Side-chain swaps in an antibody Fv modelled against a bacterial glyoxalase

The starting design was an antibody Fv lying across the strands and loops of a bacterial glyoxalase, with one edge against a helix.

Target sequence: MKIDHIAMYVNDLDAAKGFFTTYFGAQPGELYHNRKTGFRSYFLRFSDGARLELMQKPGTADAGKPPARTGYIHLALSVGSAEAVDALTARLRGDGYKVLSGPRTTGDGYYESCVLGIEGNQVEITV

Starting design: VH: QITLKESGPTLVKPTQTLTLTCTFSGFSVSEDKVIVSWIRQPPGKALEWLASIFSDDTKKYNPSLKSRLTVTKDTSKNQVVLTMTNMDPVDTATYYCARIKAGEGEYWGQGTLVTVSS VL: DIQMTQSPSSLSTSVGDRVTITCRASQDINDALAWYQQKPGKAPKLLIYDTSTLRSGVASRFSGSGSGTDFTFTISSLQPEDVATYFCQQDYNGKWTFGQGTKLEIK

The predicted pose of the binder on its target:
Amino acid sequence: MKIDHIAMYVNDLDAAKGFFTTYFGAQPGELYHNRKTGFRSYFLRFSDGARLELMQKPGTADAGKPPARTGYIHLALSVGSAEAVDALTARLRGDGYKVLSGPRTTGDGYYESCVLGIEGNQVEITV
Amino acid sequence: QITLKESGPTLVKPTQTLTLTCTFSGFSVSEDKVIVSWIRQPPGKALEWLASIFSDDTKKYNPSLKSRLTVTKDTSKNQVVLTMTNMDPVDTATYYCARIKAGEGEYWGQGTLVTVSS
Amino acid sequence: DIQMTQSPSSLSTSVGDRVTITCRASQDINDALAWYQQKPGKAPKLLIYDTSTLRSGVASRFSGSGSGTDFTFTISSLQPEDVATYFCQQDYNGKWTFGQGTKLEIK
């Protein structure tokens, strides 16, 4: 059993695609557009087999994203090295994204940062 | 059982280069997502971080000591090696290695006292 | 280089008392602050990381708080086994700096 993909609704589909392609090297597939419902989506691939589905649909609500709540809280992406963690975190900070923590080592031994990414969604950048 | 053991000279003369070895048992230095750090503590004083080496070979150094320090990994001997050049009596301290692995946390060696004197 | 200023340098109090130790960073380190306990002749032991997260197996009487530059470590009710020296440590960007330490004793 493996995760085939995970999905998220976004307000700005092209901006969200741009965020993941620019900073994480995501490879987008073709735009899917259901003209009857107005639903649009991209599947984004990374170097492994799991995919991220970005979706936009008329009428979706953008509720608040409190940091301590139940449900999915972040997407964690392995970037290959501690040097890459540092460099990408610094780049995101320099481009105006808030760094919530790190880079630092967690008590259970992970070297990572947590950044507030596109539309206030948390992204962990880990080795 | 995972153990870390610091080894090297206990007495070094001023200006000499110190070489310390951290030898690992019960795990491999080649394992993914491992950090090995060197820390020292002068007698009765605060801890001072020296260097860290990551499994991806990223190296980080204390900025005030960077010109004197080199940390390397010897996978054939399952060791991490610290060298520190131009030793001075103020460098007298207990030297520790510590290992941090993702999902397992942090383990310290027992330390080795290095005395720098003529 | 990030400097950590820890206070007090020593503290003597009674079993059952509340203990408070503070650290100030010379720059914003977000939440990259840990607290270590060291007993004589022993290596330091990590108690708290990410400012407030207790390491597994650490007693609930220990706590941490703060953000940015100002951080606090608390023992809610001092126990005899808590006699030790305590250090704060920042590890922002994987480069460590320790505070000067607080020696904790029981009257």
């Amino acid at each position: 059993m493996k995760i085939d993909h995970i999905a998220m609704y976004v307000n700005d589909l092209d901006a969200a695609k741009g965020f993941f392609t620019t900073y994480f090297g995501a490879q987008p597939g073709e735009l899917y557009h259901n003209r009857k419902t107005g639903f649009r989506s991209y599947f984004l691939r990374f170097s492994d087999g799991a995919r991220l589905e970005l979706m936009q649909k008329p009428g979706t609500a953008d509720a608040g994203k409190p940091p301590a709540r139940t449900g999915y809280i972040h997407l964690a992406l392995s970037v290959g090295s501690a040097e890459a963690v540092d460099a990408l975190t610094a780049r995101l900070r320099g481009d105006g994204y808030k760094v919530l923590s790190g880079p630092r080592t967690t008590g259970d031994g992970y070297y990572e940062s947590c950044v507030l990414g596109i539309e206030g969604n948390q992204v962990e950048i880990t080795v | 059982q995972i153990t870390l053991k610091e080894s090297g000279p206990t007495l070094v003369k001023p200006t000499q280069t110190l070489t310390l070895t951290c030898t690992f048992s019960g795990f491999s230095v080649s394992e993914d997502k491992v950090i090995v750090s060197w820390i020292r503590q002068p007698p009765g004083k605060a801890l001072e971080w020296l260097a860290s080496i990551f499994s991806d070979d990223t190296k980080k150094y204390n900025p005030s000591l960077k010109s004197r320090l080199t940390v390397t990994k010897d996978t054939s001997k399952n060791q991490v090696v610290l060298t520190m050049t131009n030793m001075d009596p103020v460098d007298t301290a207990t030297y520790y290695c510590a290992r941090i692995k993702a999902g397992e946390g942090e383990y310290w060696g027992q330390g080795t006292l290095v005395t720098v004197s003529s | 280089d990030i400097q950590m200023t820890q206070s007090p340098s020593s503290l003597s109090t009674s079993v059952g008392d509340r203990v408070t130790i503070t650290c100030r960073a010379s720059q914003d380190i977000n939440d990259a602050l840990a607290w270590y306990q060291q007993k004589p002749g022993k290596a330091p032991k990590l108690l708290i990381y990410d400012t407030s997260t207790l390491r597994s197996g650490v007693a609930s009487r220990f706590s941490g708080s703060g953000s940015g530059t100002d951080f606090t470590f608390t023992i809610s009710s001092l126990q005899p086994e808590d006699v030790a020296t305590y250090f704060c440590q920042q590890d922002y960007n994987g480069k460590w700096t320790f505070g000067q330490g607080t020696k904790l004793e029981i009257k």

Residues are numbered sequentially along each chain. Heavy-chain CDR-H2 met the target helix around Ala82 and Asp86, while CDR-H3 paired its backbone with target Asp108 and Gly109. The light chain followed the target from Ser101 to Gly107, with light-chain Asp50 forming a salt bridge to target Arg104. All structures and binding effects here came from computation, not measurement. Each round altered the baseline, the best design up to that point.

In round 1, heavy-chain Glu104 to Tyr was a large step backward in predicted binding. The glutamate had only grazed target Asp108, and the variant could not be placed reliably, so the contacts left the loss unexplained.

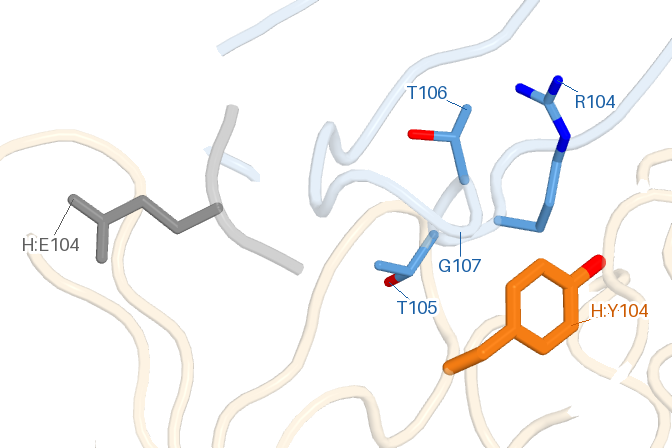
Heavy-chain Glu104 (gray) to Tyr (orange), laid onto the earlier pose beside target Arg104 to Gly107 (blue). The close-ups each come from a single predicted structure, whose polar contacts are dashed; some don't hold up in repeat predictions, and the text doesn't count them.

The light-chain Tyr49 to Leu variant of round 2 was modelled as a weaker binder. This framework tyrosine had rested on target Thr106 and Gly107. Leucine reached only Gly107, although light-chain Asp50 gained contacts with both. A flat ring probably covered this stretch better.

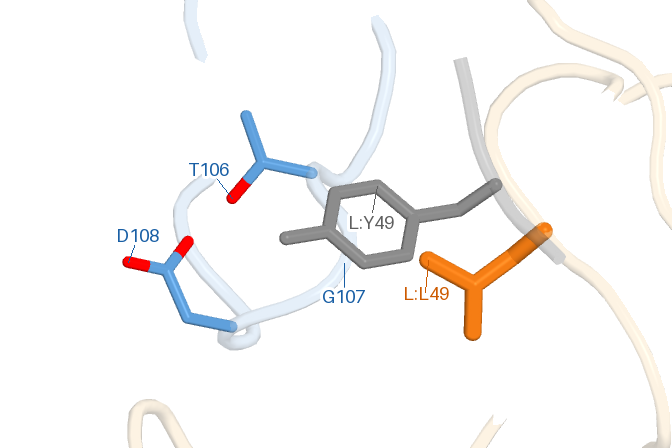
Light-chain Tyr49 to Leu, with target Thr106, Gly107 and Asp108.

Round 3 examined heavy-chain Asp56 to Thr, which greatly diminished predicted binding. Threonine stayed against target Ser81 but lost the hydrogen bond to the backbone of target Ala82. Aspartate often suits the exposed amides at the start of a helix, and a new bond from heavy-chain Thr58 to target Glu83 was apparently no substitute.

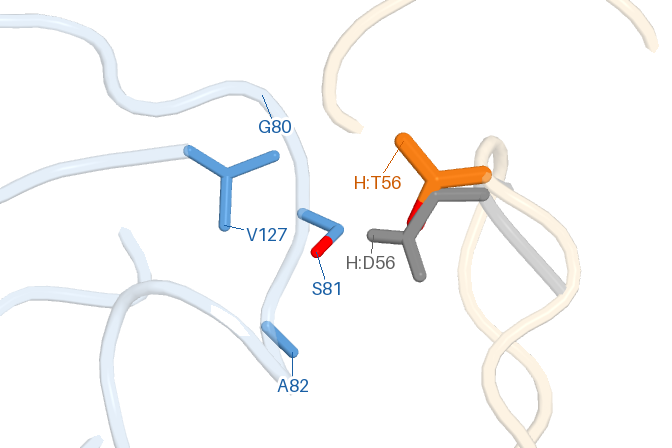
Heavy-chain Asp56 to Thr, with target Gly80, Ser81 and Ala82.

Round 4's light-chain Asn93 to Leu variant was expected to bind about as tightly as the baseline. It preserved the backbone's hydrogen bonds to target Pro103 and Tyr111 and added packing against target Asp86 and Pro103. The extra contact brought no evident benefit, and the swap was not kept.

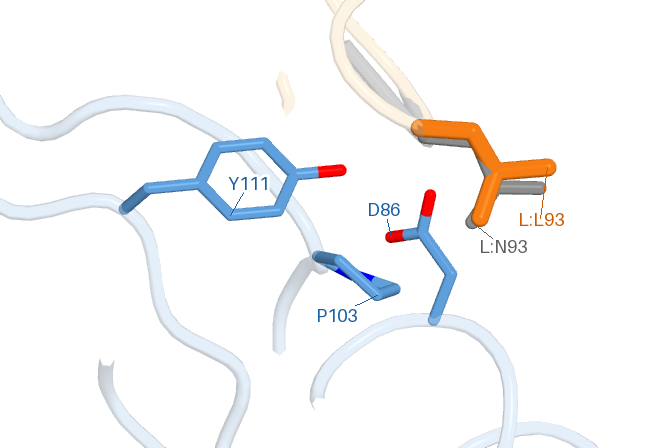
Light-chain Asn93 to Leu, with target Asp86, Pro103 and Tyr111.

Round 5 combined heavy-chain Ala102 to Val with light-chain Asp31 to Ile and Gly94 to Tyr, a step backward in predicted binding. Valine lost alanine's backbone bond to target Gly109, isoleucine let go of target Ser101, and tyrosine's backbone bonded to target Pro103 instead of Tyr111. Light-chain Asp91 also lost its hold on target Arg104 and Thr105. No single swap could be blamed.

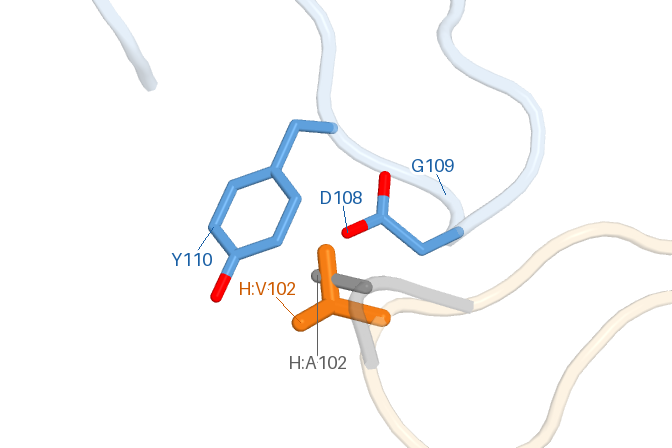
Heavy-chain Ala102 to Val, with target Asp108, Gly109 and Tyr110.

Modelled with the target in round 6, the heavy-chain Ile35 to Tyr variant seemed no different as a binder. Isoleucine had brushed target Thr105 and Tyr111, whereas tyrosine lay against Thr105 and hydrogen-bonded to it. The cost of burying a hydroxyl may have offset that bond, and the baseline stood.

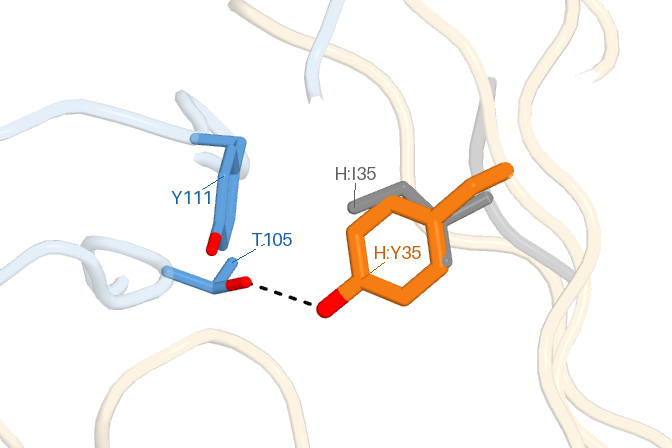
Heavy-chain Ile35 to Tyr, with target Thr105 and Tyr111.

Round 7 examined heavy-chain Lys33 to Arg and Lys101 to Gln with light-chain Asp91 to Asn, and predicted binding fell steeply. The lysines had been peripheral, while the aspartate had touched target Arg104 and bonded to the backbone of target Thr105. Losing a negative charge beside arginine may have mattered, but no dependable pose emerged and the swaps were not separated.

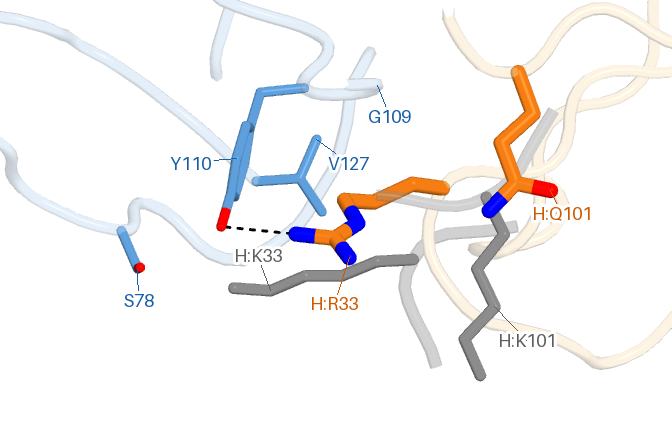
Heavy-chain Lys33 to Arg and Lys101 to Gln, with target Ser78, Gly109, Tyr110 and Val127.

In round 8, the heavy-chain Phe54 to Thr variant was expected to bind far more weakly. The ring had nestled against target Ala82 and Tyr111, a nonpolar contact that small, polar threonine probably could not supply. The variant had no trustworthy pose.

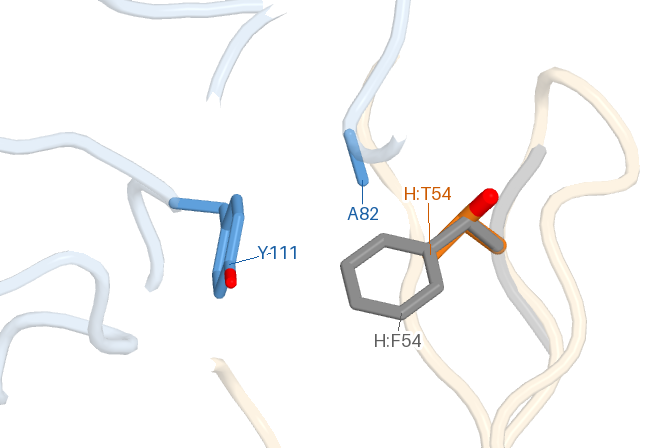
Heavy-chain Phe54 to Thr, with target Ala82 and Tyr111.

Round 9 joined heavy-chain Asp32 to Ser and Ile100 to Asn with light-chain Asp31 to Asn, an improvement in predicted binding. Heavy-chain position 32 made no lasting contact either way, while heavy-chain Asn100 kept target Gly109 and also reached Thr105. Light-chain Asn31 traded contact with target Ser101 for a hydrogen bond to the backbone of target Leu100, plausibly because an amide can donate where a carboxylate cannot. Backbone bonds also appeared from heavy-chain Glu104 to target Asp108 and from light-chain Asn30 to target Gly102. Credit could not be divided, and all three swaps entered the baseline.

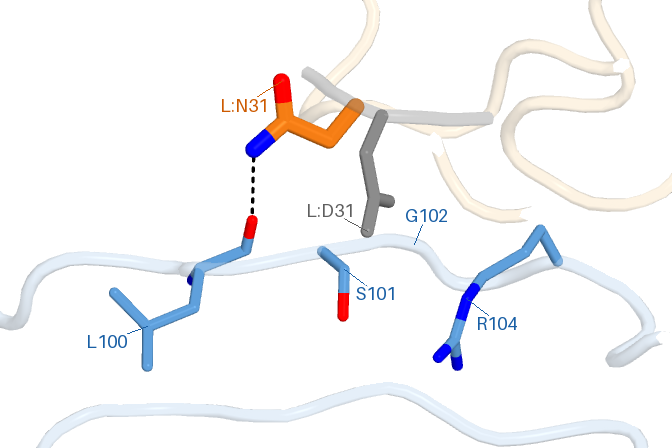
Light-chain Asp31 to Asn, with target Leu100, Ser101 and Gly102.

The light-chain Tyr49 to Ile variant of round 10 was modelled as a weaker binder than this new baseline. Isoleucine still touched target Thr106 and Gly107, though heavy-chain Asn100 lost target Gly109. Together with the leucine result, this suggested that branched side chains could not replace the ring.

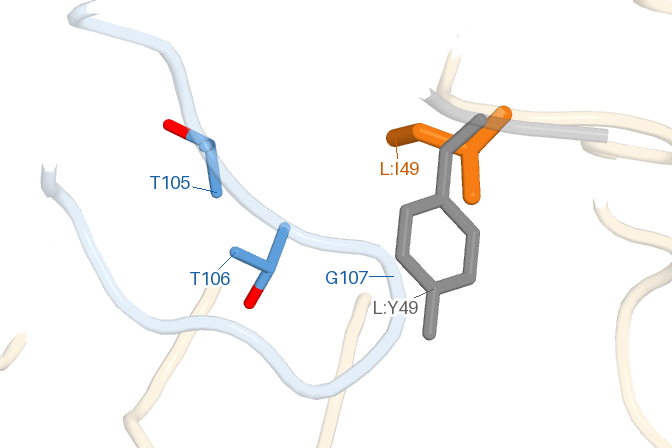
Light-chain Tyr49 to Ile, with target Thr105, Thr106 and Gly107.

Round 11 examined light-chain Asn30 to Val, Ala32 to Gly and Asn93 to Ser, which together diminished predicted binding. Valine gave up the hydrogen bonds to target Gly102 and touched only Leu100, glycine lost target Arg104, and serine preserved the existing backbone bonds. Light-chain Asn31 also lost its bond, so a loosened CDR-L1 was a plausible cause.

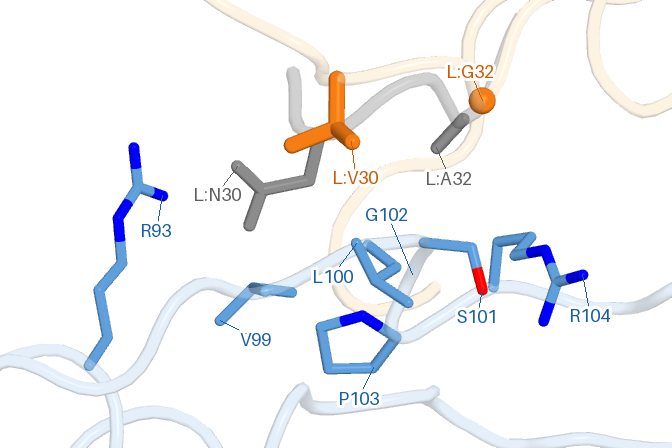
Light-chain Asn30 to Val and Ala32 to Gly, with target Val99 to Arg104.

With heavy-chain Phe54 to Tyr and Thr58 to Ser plus light-chain Ala32 to Asp, the round 12 variant was expected to bind far more weakly. Both heavy-chain residues had leaned on target Ala82, and the alanine on target Arg104. Added polarity may have disturbed these contacts, but no reliable pose was available to show how.

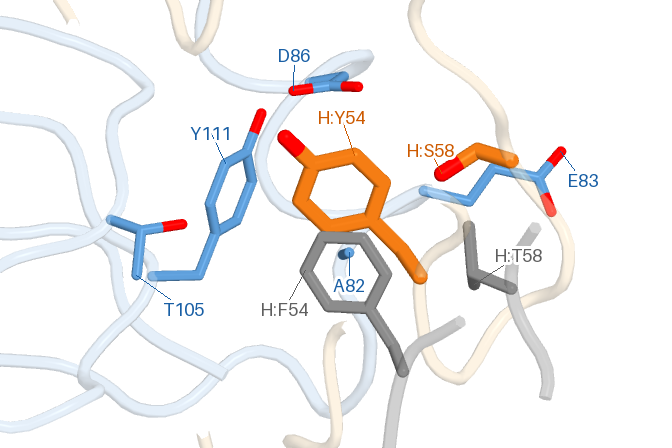
Heavy-chain Phe54 to Tyr and Thr58 to Ser, with target Ala82, Glu83 and Tyr111.

In round 13, light-chain Asn93 to Tyr was an improvement in predicted binding and joined the baseline. Tyrosine kept the backbone bond to target Pro103, lost that to Tyr111, and settled against target Asp86 and Pro103. Leucine had reached the same pair without benefit, albeit in an earlier baseline, so the gain may have reflected how well aromatic rings stack on proline.

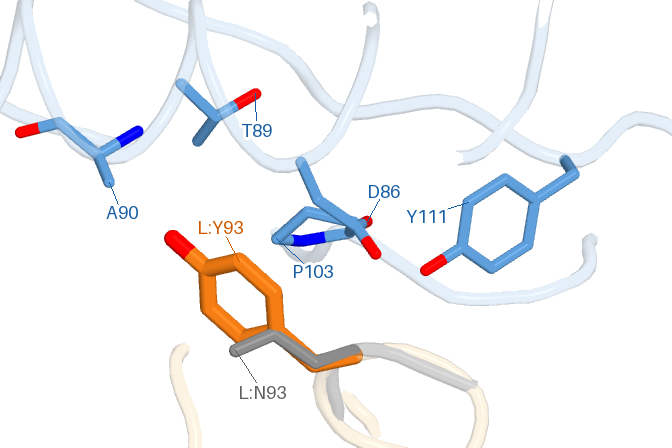
Light-chain Asn93 to Tyr, with target Asp86, Thr89, Ala90 and Pro103.

Round 14's variant, carrying heavy-chain Gly105 to Leu with light-chain Tyr49 to Leu and Asp91 to Tyr, was modelled as a much weaker binder and could not be positioned with confidence. The original residues had together held target Arg104 to Asp108, the glycine through a backbone bond. The light-chain leucine had already been unfavorable alone, and added bulk at the other sites may have compounded it.

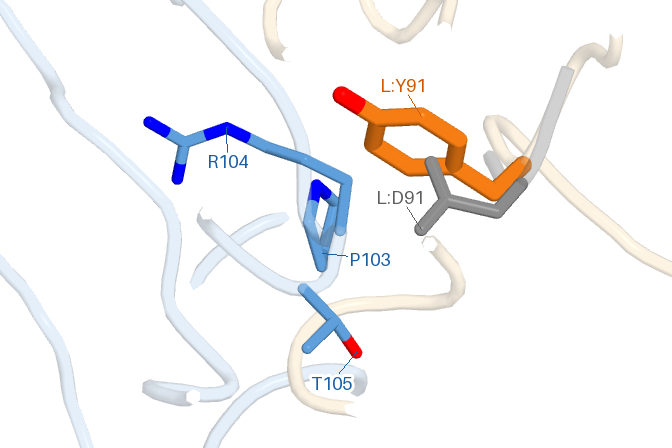
Light-chain Asp91 to Tyr, laid onto the earlier pose beside target Pro103, Arg104 and Thr105.

Round 15 examined heavy-chain Gly103 to Trp with light-chain Tyr93 to Phe and Gly94 to Trp, which sharply diminished predicted binding. The glycine backbones had bonded to target Asp108 and Tyr111 respectively, perhaps leaving no room for tryptophan. No credible pose emerged, and the effect of removing the tyrosine hydroxyl remained unknown.

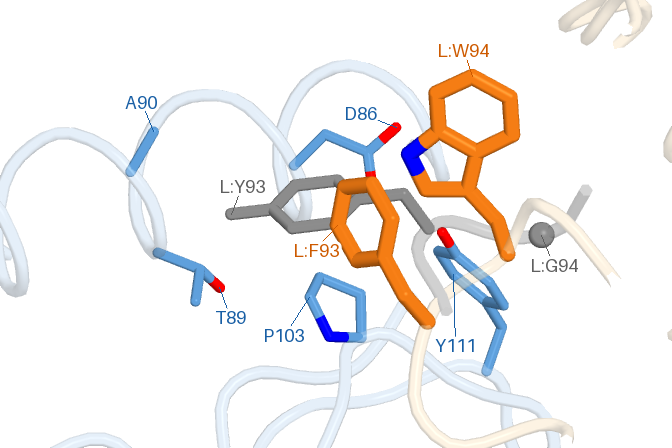
Light-chain Tyr93 to Phe and Gly94 to Trp, with target Asp86, Pro103 and Tyr111.

In round 16, the variant with light-chain Asp91 to Tyr alone was expected to bind far more weakly. Tyrosine still touched target Arg104 but lost the bond to the backbone of Thr105, while light-chain Asn30 lost its backbone pairing with target Gly102. Short, acidic aspartate seemed better suited to this site beside an arginine.

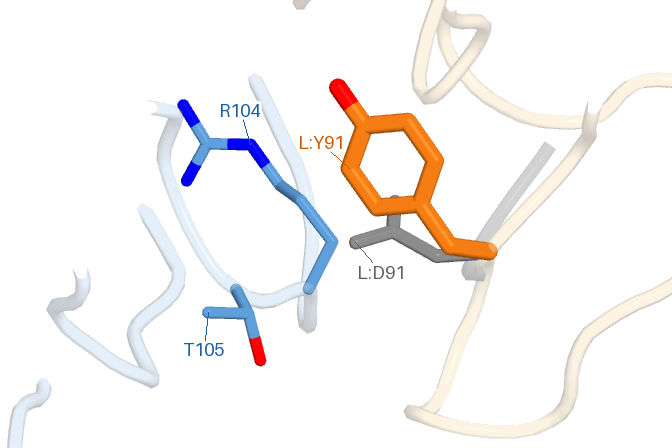
Light-chain Asp91 to Tyr, with target Arg104 and Thr105.

In round 17, light-chain Gly94 to Lys was a large step backward in predicted binding. Its backbone bond moved from target Tyr111 to Pro103, as it had with tyrosine here. Although light-chain Asp91 gained a salt bridge to target Arg104, heavy-chain Lys60 lost its bond to target Tyr111, and heavy-chain Glu104 and Gly105 lost theirs to target Asp108. A large side chain here probably displaced the wider interface.

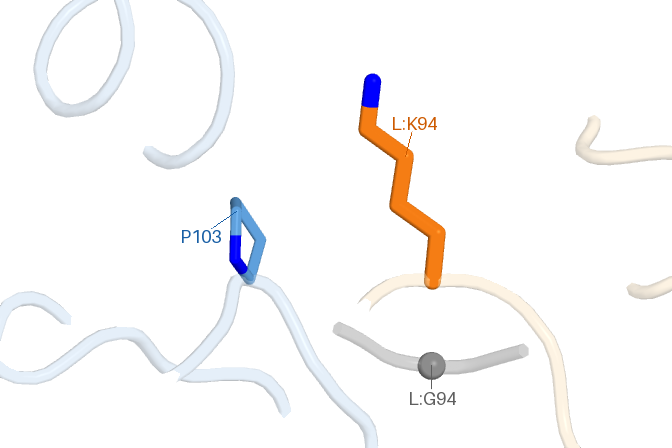
Light-chain Gly94 to Lys near target Pro103, with the old binder laid onto the new pose.

The best design was that of round 13, carrying heavy-chain Asp32 to Ser and Ile100 to Asn with light-chain Asp31 to Asn and Asn93 to Tyr. It was predicted to bind better than the start, and its interface was modelled with moderate confidence.

Final design: VH: QITLKESGPTLVKPTQTLTLTCTFSGFSVSESKVIVSWIRQPPGKALEWLASIFSDDTKKYNPSLKSRLTVTKDTSKNQVVLTMTNMDPVDTATYYCARNKAGEGEYWGQGTLVTVSS VL: DIQMTQSPSSLSTSVGDRVTITCRASQDINNALAWYQQKPGKAPKLLIYDTSTLRSGVASRFSGSGSGTDFTFTISSLQPEDVATYFCQQDYYGKWTFGQGTKLEIK

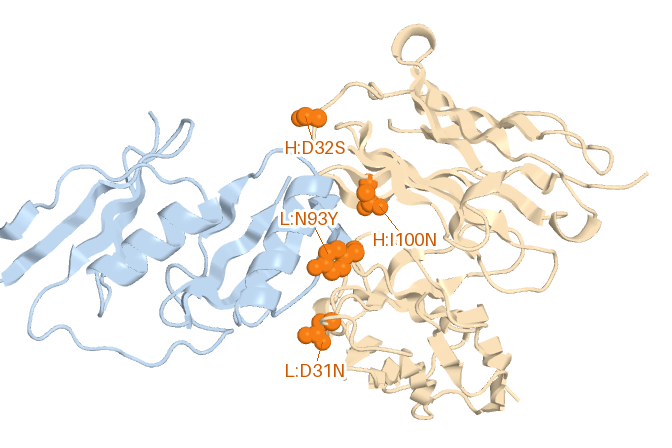
The final complex, with the target pale blue, the binder pale orange and the changed side chains as orange spheres.

Overall, the predictions favored a binder that hydrogen-bonded along the target backbone from Leu100 to Gly109 and set aromatic rings around it. The rings were heavy-chain Phe54 on target Ala82 and Tyr111, light-chain Tyr49 on target Thr106 and Gly107, and light-chain Tyr93 on target Asp86 and Pro103. Aspartate was preferred at heavy-chain 56 and light-chain 91, while asparagines at heavy-chain 100 and light-chain 31 were supported only as part of a group. Salt bridges from heavy-chain Lys60 to target Asp86 and light-chain Asp50 to target Arg104 persisted, though neither was tested directly.

The predictions argued against replacing the rings with branched side chains, putting tyrosine at heavy-chain 104 or light-chain 91, or adding bulk at light-chain Gly94. Less certainly, since the evidence came from combined swaps, they favored keeping glycine at heavy-chain 103 and 105, where the backbone itself made the contact.